# Shaping a minibinder for an archaeal nascent polypeptide-associated complex protein

The target is the nascent polypeptide-associated complex protein of Candidatus Marsarchaeota, or possibly one domain of it: MGIKIRESDLKKIMRQIGISSQETIEAEEVVIIGKQKKIHIKEPNVFKIVMQGQTLYQIIGGVEIEENTMIVNVNQDDVNFIASQAGVSEEIAKKVLMEEKGDVAKALIRLKGKSV

The starting binder has 67 residues: SEEAEILLNAIETFLAIKSGGGEPIDLEGMSDEELYRILSKFIDDPEIVRLMIELIRKVKKEEEENQ

Modelled complex:
């Protein structure tokens, strides 16, 4: 027979650490949109907790799928073209093309404008 | 159980906030004496401190049984 913590004991702990509310959120998916990546969590267990005046979301379980939103899929042929036409390294051409969200014309204008 | 995990994670967050750091504290890896010292800094009631330690050990025991 294991140690059993009563519901009243859990409530004592919650009061002591300042939990003022808690709520289960029925969610099919959680999406976290970060500066460099996007994370999808399918079928999660989501719990909202207000503790000491701060709102916390706990995400437990689910299937995580990660998308790298900072890396725009850029065509290597476009990178090579920009580097050749602007007279810059492929590394520089790729960086600028990613900053222009794959727009070859804008990347090229930006790089050529600086040299002029 | 889910309720115990939710509350353990909340206790860890509480301690991170009170310590002025944003870094997680691994409560499951601490001895009972270490847990008592850390929790007693912020919780005056020794019965609540012992209940928190029991909760931490319950979650750890459940994890070991699933291995």
């Amino acid at each position: 027979m294991g140690i059993k913590i009563r519901e009243s004991d859990l409530k004592k702990i919650m009061r002591q650490i300042g939990i003022s509310s808690q709520e289960t959120i029925e969610a099919e998916e959680v999406v976290i949109i970060g500066k460099q990546k996007k994370i999808h969590i399918k079928e999660p267990n989501v719990f909202k907790i207000v503790m000491q005046g701060q709102t916390l979301y706990q995400i437990i379980g689910g299937v995580e799928i990660e998308e790298n939103t900072m890396i725009v899929n850029v065509n290597q042929d476009d990178v090579n073209f920009i580097a050749s036409q602007a007279g810059v390294s492929e590394e520089i051409a790729k960086k600028v093309l990613m900053e222009e969200k794959g727009d070859v014309a804008k990347a090229l204008i930006r790089l050529k404008g600086k040299s002029v | 159980s889910e309720e115990a995990e939710i509350l353990l994670n909340a206790i860890e967050t509480f301690l991170a906030i009170k310590s002025g750091g944003g870094e997680p504290i691994d409560l499951e890896g601490m001895s009972d004496e270490e847990l008592y010292r850390i929790l007693s800094k912020f919780i005056d009631d020794p019965e609540i401190v012992r209940l928190m330690i029991e909760l931490i050990r319950k979650v750890k025991k459940e994890e070991e049984e699933n291995q």

The binder's first helix lies against a largely hydrophobic surface, spanning the target's helical L10, I13, M14 and I17 and its strand residues F47, I49, M51 and Q58. Its third helix meets target I5, D9, K12, I13 and Q16.

All structures and outcomes here come from comparing computer predictions, not from measurement. Each round is judged against the working design, the best so far. Residues belong to the binder unless marked as the target's.

## Round 1: L7W+F42L

How does L7W+F42L affect recognition of the target? Predicted recognition suffers, and the pair is dropped. L7 nestles against target L10, I13 and M14, while F42 has no stable contact. Tryptophan may be too bulky here, but the new complex is too uncertain to interpret.

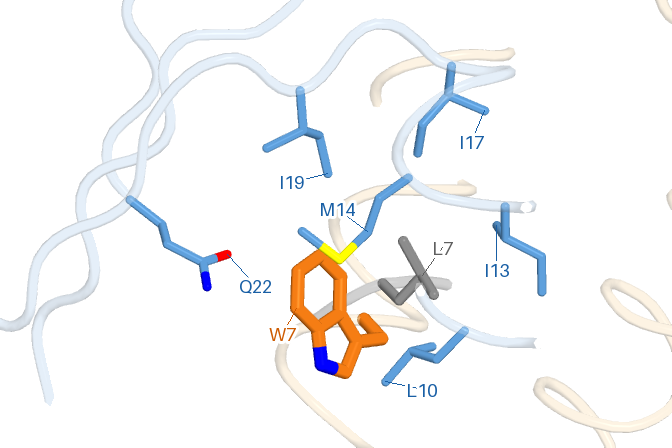
L7W near target L10, I13 and M14, with the old side chain gray, the new one orange and target residues blue. Here and below, any dashes link polar atoms that lie close in one sampled model; some don't hold up in repeat predictions, and the text doesn't count them.

## Round 2: E2L+E54R

What does E2L+E54R do to binding? Predicted binding strengthens, and both replacements enter the working design. Position 2 loses its faint touch on target N45 and F47. Position 54 trades packing on target I5 for a hydrogen bond to the backbone of target K4, and K58 gains one to the backbone of target I3. These bonds may help, though neither replacement is tested alone.

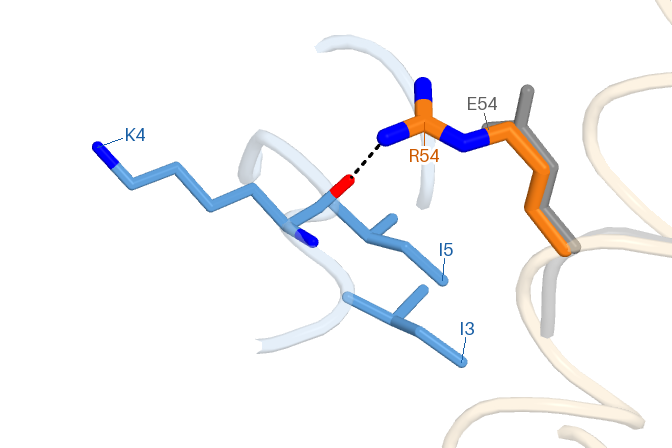
E54R beside target I3, K4 and I5.

## Round 3: E3M+F14I+R54Y

Would E3M+F14I+R54Y be worth keeping? No, predicted binding falls sharply. E3 has no steady partner, but F14 rests on target I17, M51 and Q52, and R54 bonds to the target backbone. Losing the aromatic ring is one plausible cause, although no reliable arrangement emerges to confirm it.

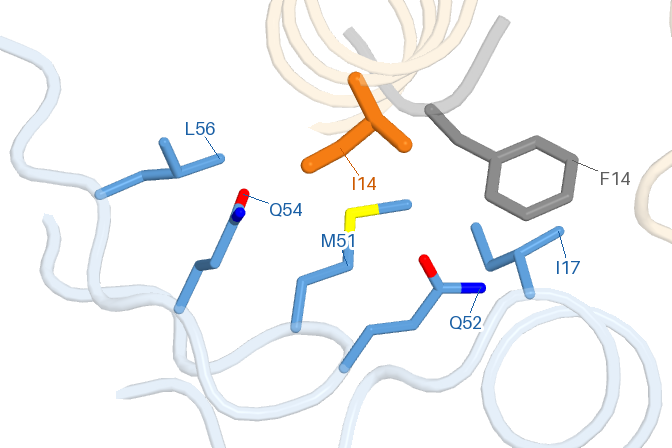
F14I among target I17, M51 and Q52.

## Round 4: E5R+I6V

Does E5R+I6V push affinity up or down? Up, the prediction says, and both carry forward. The smaller V6 retains the packing on target F47 and the backbone hydrogen bond to target Q58. R5 only grazes target Q58 and I60, whereas E5 lay against the latter. N9 gains a hydrogen bond to target Q58, perhaps because the helix seats better.

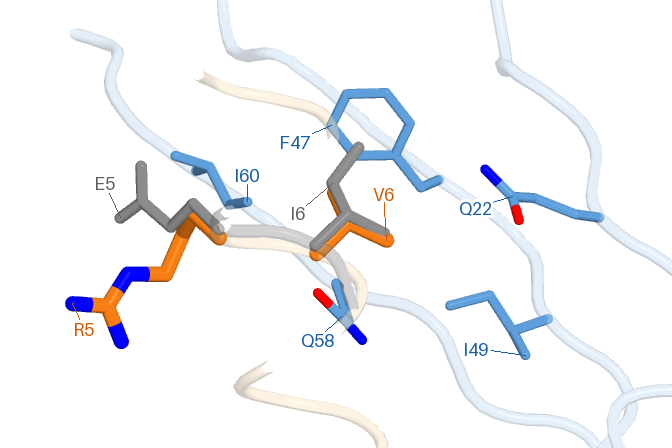
I6V and E5R near target F47, Q58 and I60.

## Round 5: M52L+L55M

How does recognition respond to M52L+L55M? It suffers badly in the model, so the pair is discarded. Position 52 still meets target I13, and position 55 target I5. Elsewhere, I11 and I43 gain target I17, while L2 loses target N45 and I60, and N9 stops packing on target Q58. Small shape changes seem to spread across the interface.

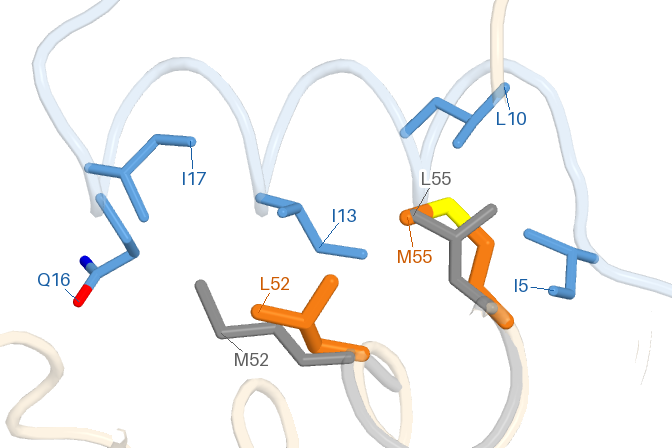
L55M and M52L near target I5 and I13.

## Round 6: E3R+R54D

What consequence does E3R+R54D have for binding? Essentially none is predicted, and the working design stands. R3 turns a like-charge encounter with target E7 into a salt bridge. However, D54 settles on target I5, and positions 54 and 58 both lose their hydrogen bonds to the target backbone. Gain and loss may cancel, or both may be small.

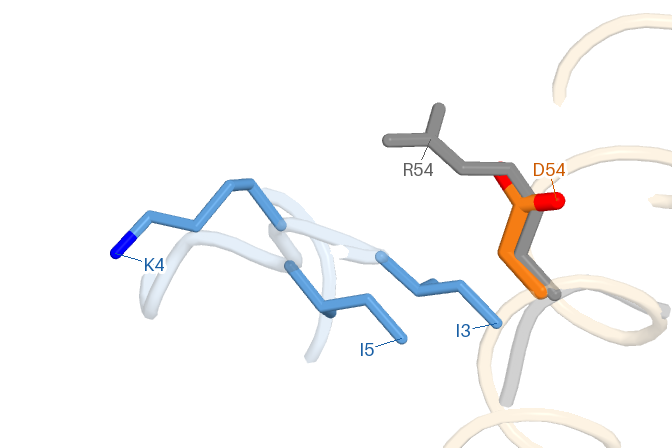
R54D beside target I3, K4 and I5.

## Round 7: V6A+L7M+K18E

If we adopt V6A+L7M+K18E, does it pay? No, computed binding declines steeply. V6 covers target F47, L7 covers target L10, I13 and M14, and K18 merely brushes target Q52. Disturbing two hydrophobic neighbours probably matters most, but the model cannot place this binder with confidence.

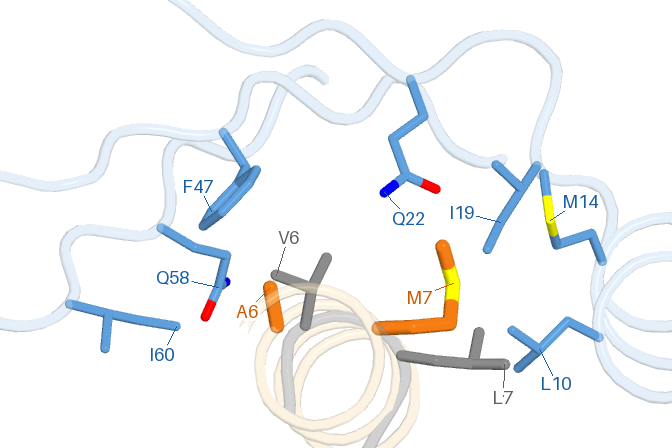
L7M and V6A near target L10, M14 and F47.

## Round 8: A10V+I17A

Which way does A10V+I17A move affinity? Far down, by prediction, and neither stays. Valine presses on target I19, I49 and M51, where alanine makes only light contact. A17 gives up isoleucine's slight touch on target M51 and Q54, and T13 loses target M51 and L56. The branched valine may prop the helix away from the strands.

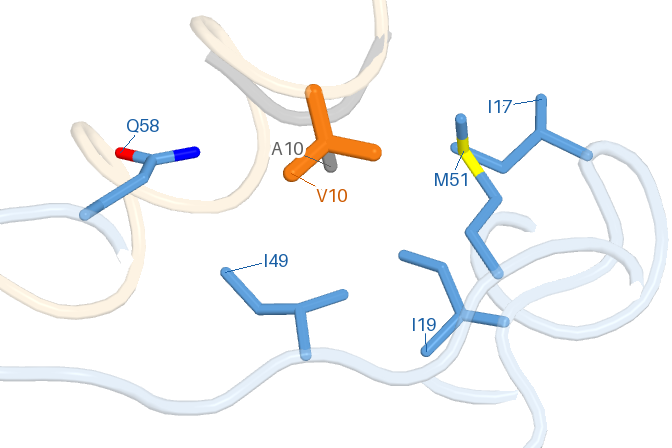
A10V among target I19, I49 and M51.

## Round 9: M52F

What happens to recognition with M52F? Predicted recognition is far poorer, so methionine stays. The ring keeps target I13 and adds target Q16 and I17, so lost contacts do not explain the result. Perhaps flexible methionine fits where a rigid ring crowds the target helix.

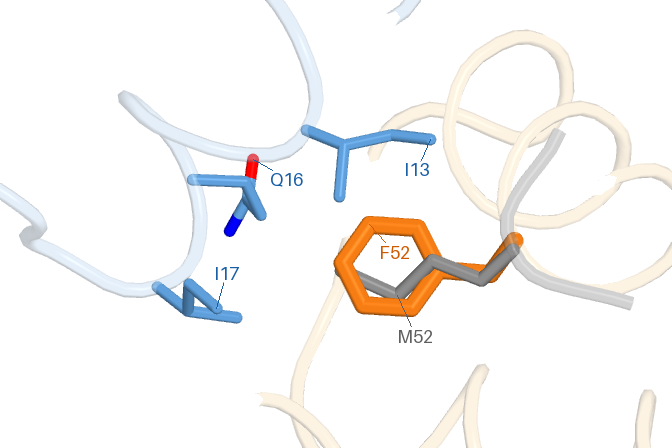
M52F against target I13, Q16 and I17.

## Round 10: A10S+E12A+I17M

What follows for binding from A10S+E12A+I17M? Modelled binding becomes stronger, and all three join the working design. Serine, still small, adds a hydrogen bond to target Q58. The longer M17 lies against target Q52 and Q54, and V6 gains target I49, although L2 loses target I60. Position 12 has no steady contact either way. The credit belongs to the group.

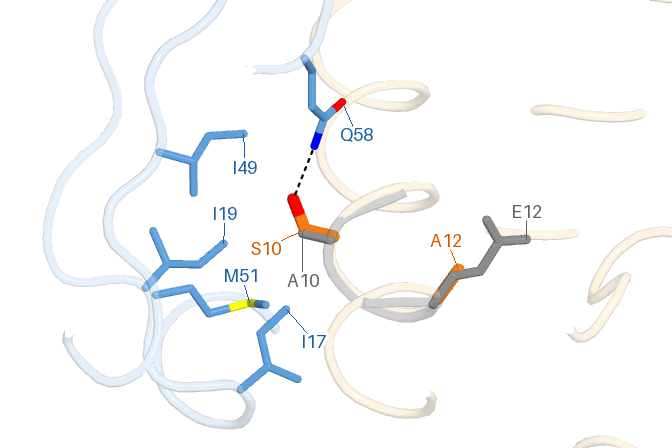
A10S and E12A, with target I49, M51 and Q58.

## Round 11: L51F

Is L51F worth adopting? No, predicted binding declines. Phenylalanine meets the same target D9 and I13 as leucine, but I48 loses target K12 and L55 loses target I13. The larger ring may lift its neighbours off the surface.

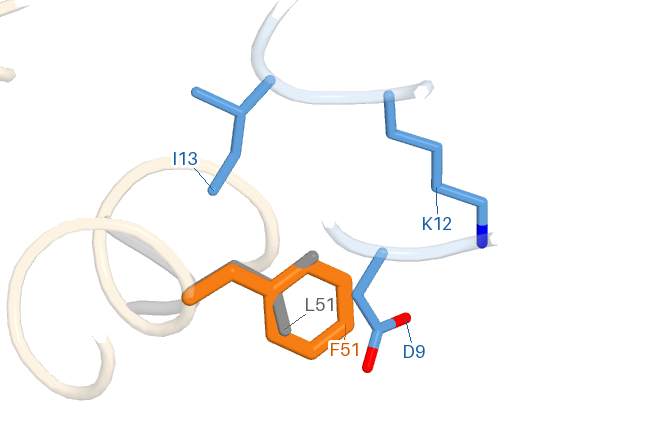
L51F beside target D9, K12 and I13.

## Round 12: I43V

Would you expect I43V to raise or lower affinity? Neither, the model suggests, and isoleucine remains. Both side chains reach target Q16 from the binder's loop. I48 loses target K12, apparently at little cost.

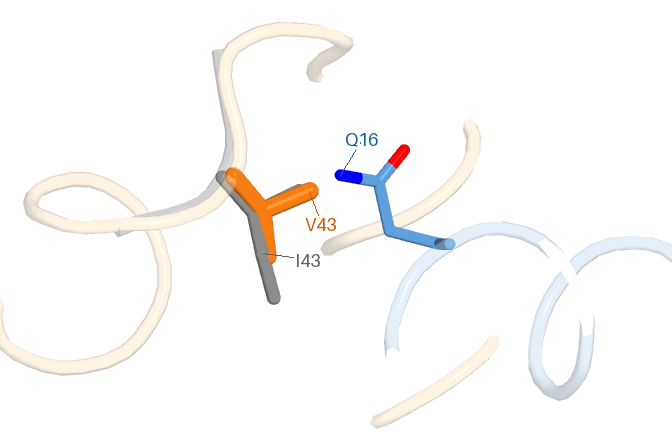
I43V beside target Q16.

## Round 13: A4L

How does A4L bear on recognition? Predicted recognition improves, and leucine enters the working design. Alanine has no steady partner, whereas leucine reaches target L10. As this replacement comes alone, the gain is its own, probably from burying more hydrophobic surface.

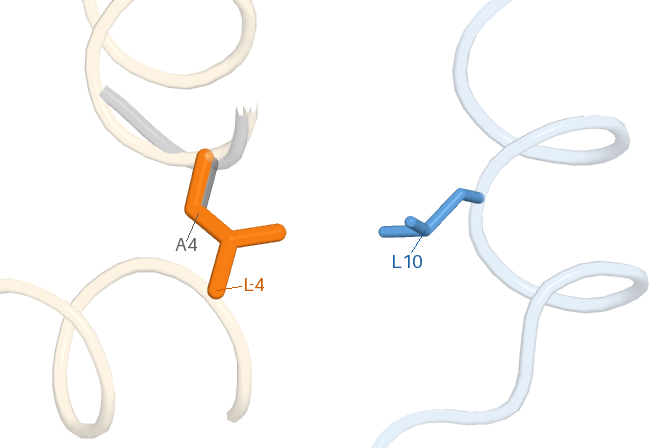
A4L next to target L10.

## Round 14: I11V+K61E

What does I11V+K61E mean for binding? Predicted binding barely changes, and the pair is set aside. V11 only skims target I13 and I17, loosening isoleucine's hold on the former. Position 61 exchanges a hydrogen bond to the backbone of target M1 for one to that of target I3, and E47 forms a salt bridge with target K12. The contacts seem to rearrange without net benefit.

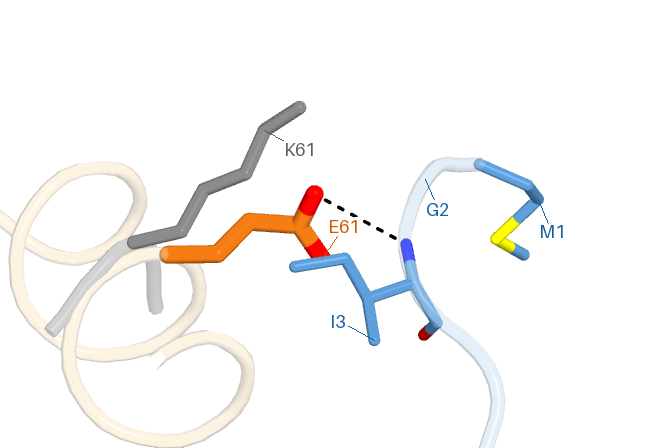
K61E near target M1, G2 and I3.

## Round 15: R54L

Would R54L earn a place? Not especially, since computed binding hardly moves, and arginine stays. Leucine forfeits the hydrogen bond to the backbone of target K4 and only grazes target I3 and I5. That bond therefore looks dispensable, which cautions against crediting it for round 2.

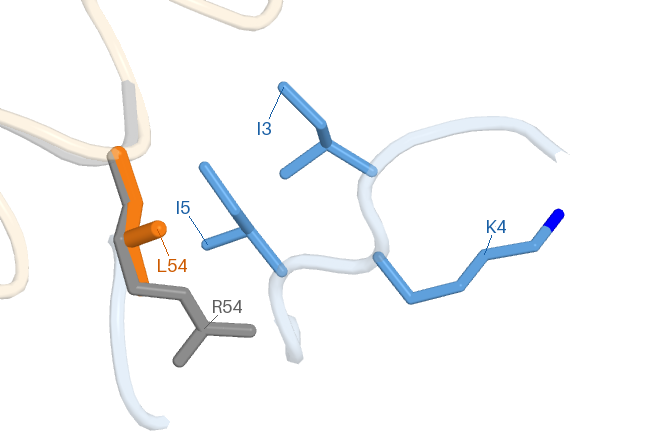
R54L beside target I3, K4 and I5.

## Round 16: E3D+F14V

Does affinity rise or fall with E3D+F14V? It falls in the prediction, and both are dropped. D3 escapes the like charge of target E7 and brushes target Q22. V14 keeps target I17 and M51 but loses target Q52, as does M17. Together with round 3, this suggests that position 14 needs its ring's reach, though neither round isolates it.

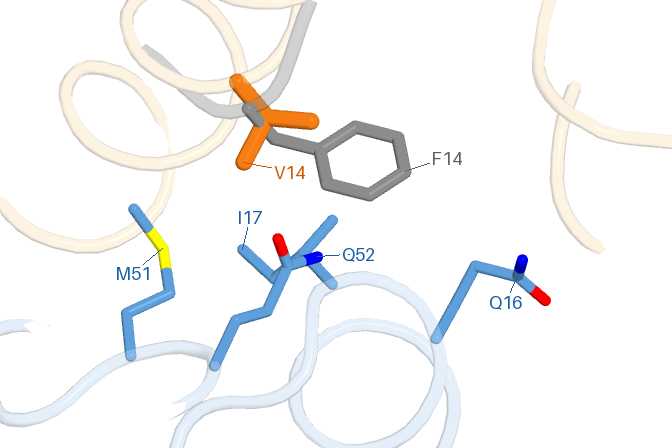
F14V near target I17, M51 and Q52.

## Round 17: V6W+M17Y+M52W

How does recognition fare with V6W+M17Y+M52W? Far worse in the model, so none is kept. The binder shifts. W6 spreads over target N45, F47, Q58 and I60 but loses the backbone hydrogen bond. Y17 retains only target Q54, W52 moves from target I13 and Q16 to target I17, and L7 leaves target L10. Three large rings probably exceed the available space.

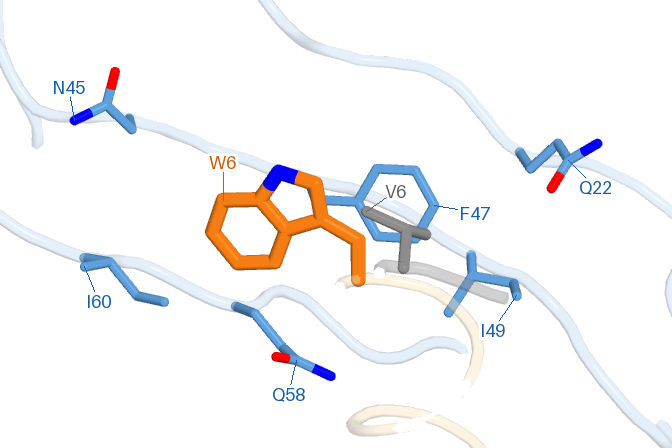
V6W near target N45, F47, Q58 and I60.

## Round 18: N9Q+L51K

What effect does N9Q+L51K have on binding? Predicted binding becomes much weaker, and the working design stands. Q9 lies on target I60, and both it and V6 lose their hydrogen bonds to target Q58. K51 forms a salt bridge with target D9 but also approaches the positive target K12. Either disturbance could outweigh the new bridge.

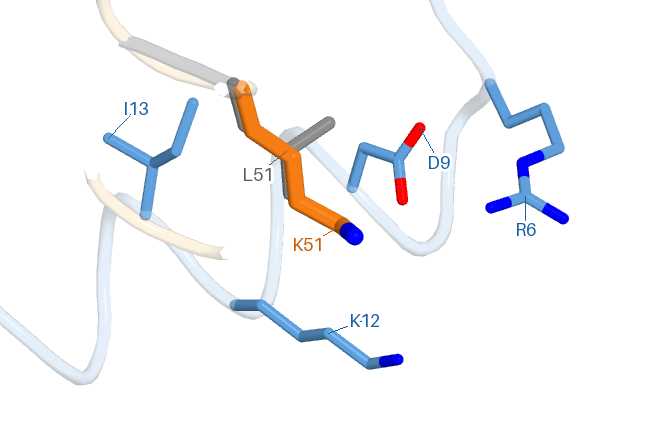
L51K beside target D9, K12 and I13.

## The resulting design

The best design carries E2L+A4L+E5R+I6V+A10S+E12A+I17M+E54R. Its interface is confidently modelled, and its predicted binding is far better than at the start.

Its sequence is: SLELRVLLNSIATFLAMKSGGGEPIDLEGMSDEELYRILSKFIDDPEIVRLMIRLIRKVKKEEEENQ

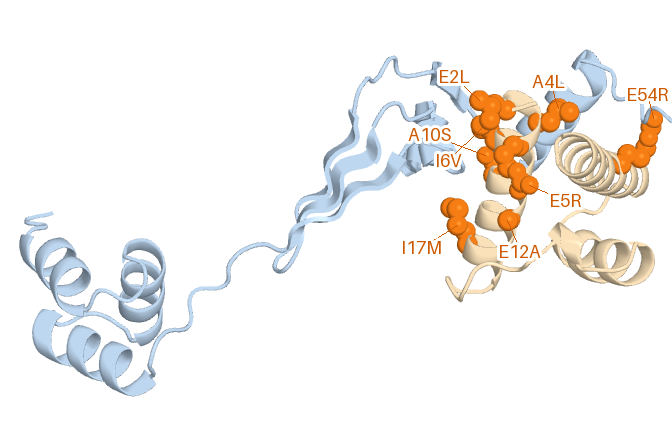
The final complex, with the target pale blue, the binder pale orange and side chains that differ from the start as orange spheres.

## What this target wants

The predictions favor a hydrophobic first helix of carefully matched sizes: L4 and L7 on the target helix around L10, a compact V6 on target F47 and I49, and aromatic F14 with flexible M17 near target Q52. Short polar side chains at 9 and 10 join the backbone of V6 in hydrogen bonding to target Q58. Much of this evidence comes from grouped replacements.

On the third helix, the predictions favor L51 and M52 against target I13, with L55 beside target I5. Position 54 and loop position 43 appear more forgiving.

They argue against aromatic rings at 51 and 52 and, less directly, against bulk at 6, 7 and 10 or a smaller residue at 14. Extra contacts and new salt bridges bring no assured gain in predicted binding, and appear to matter less than preserving the fit of both helices.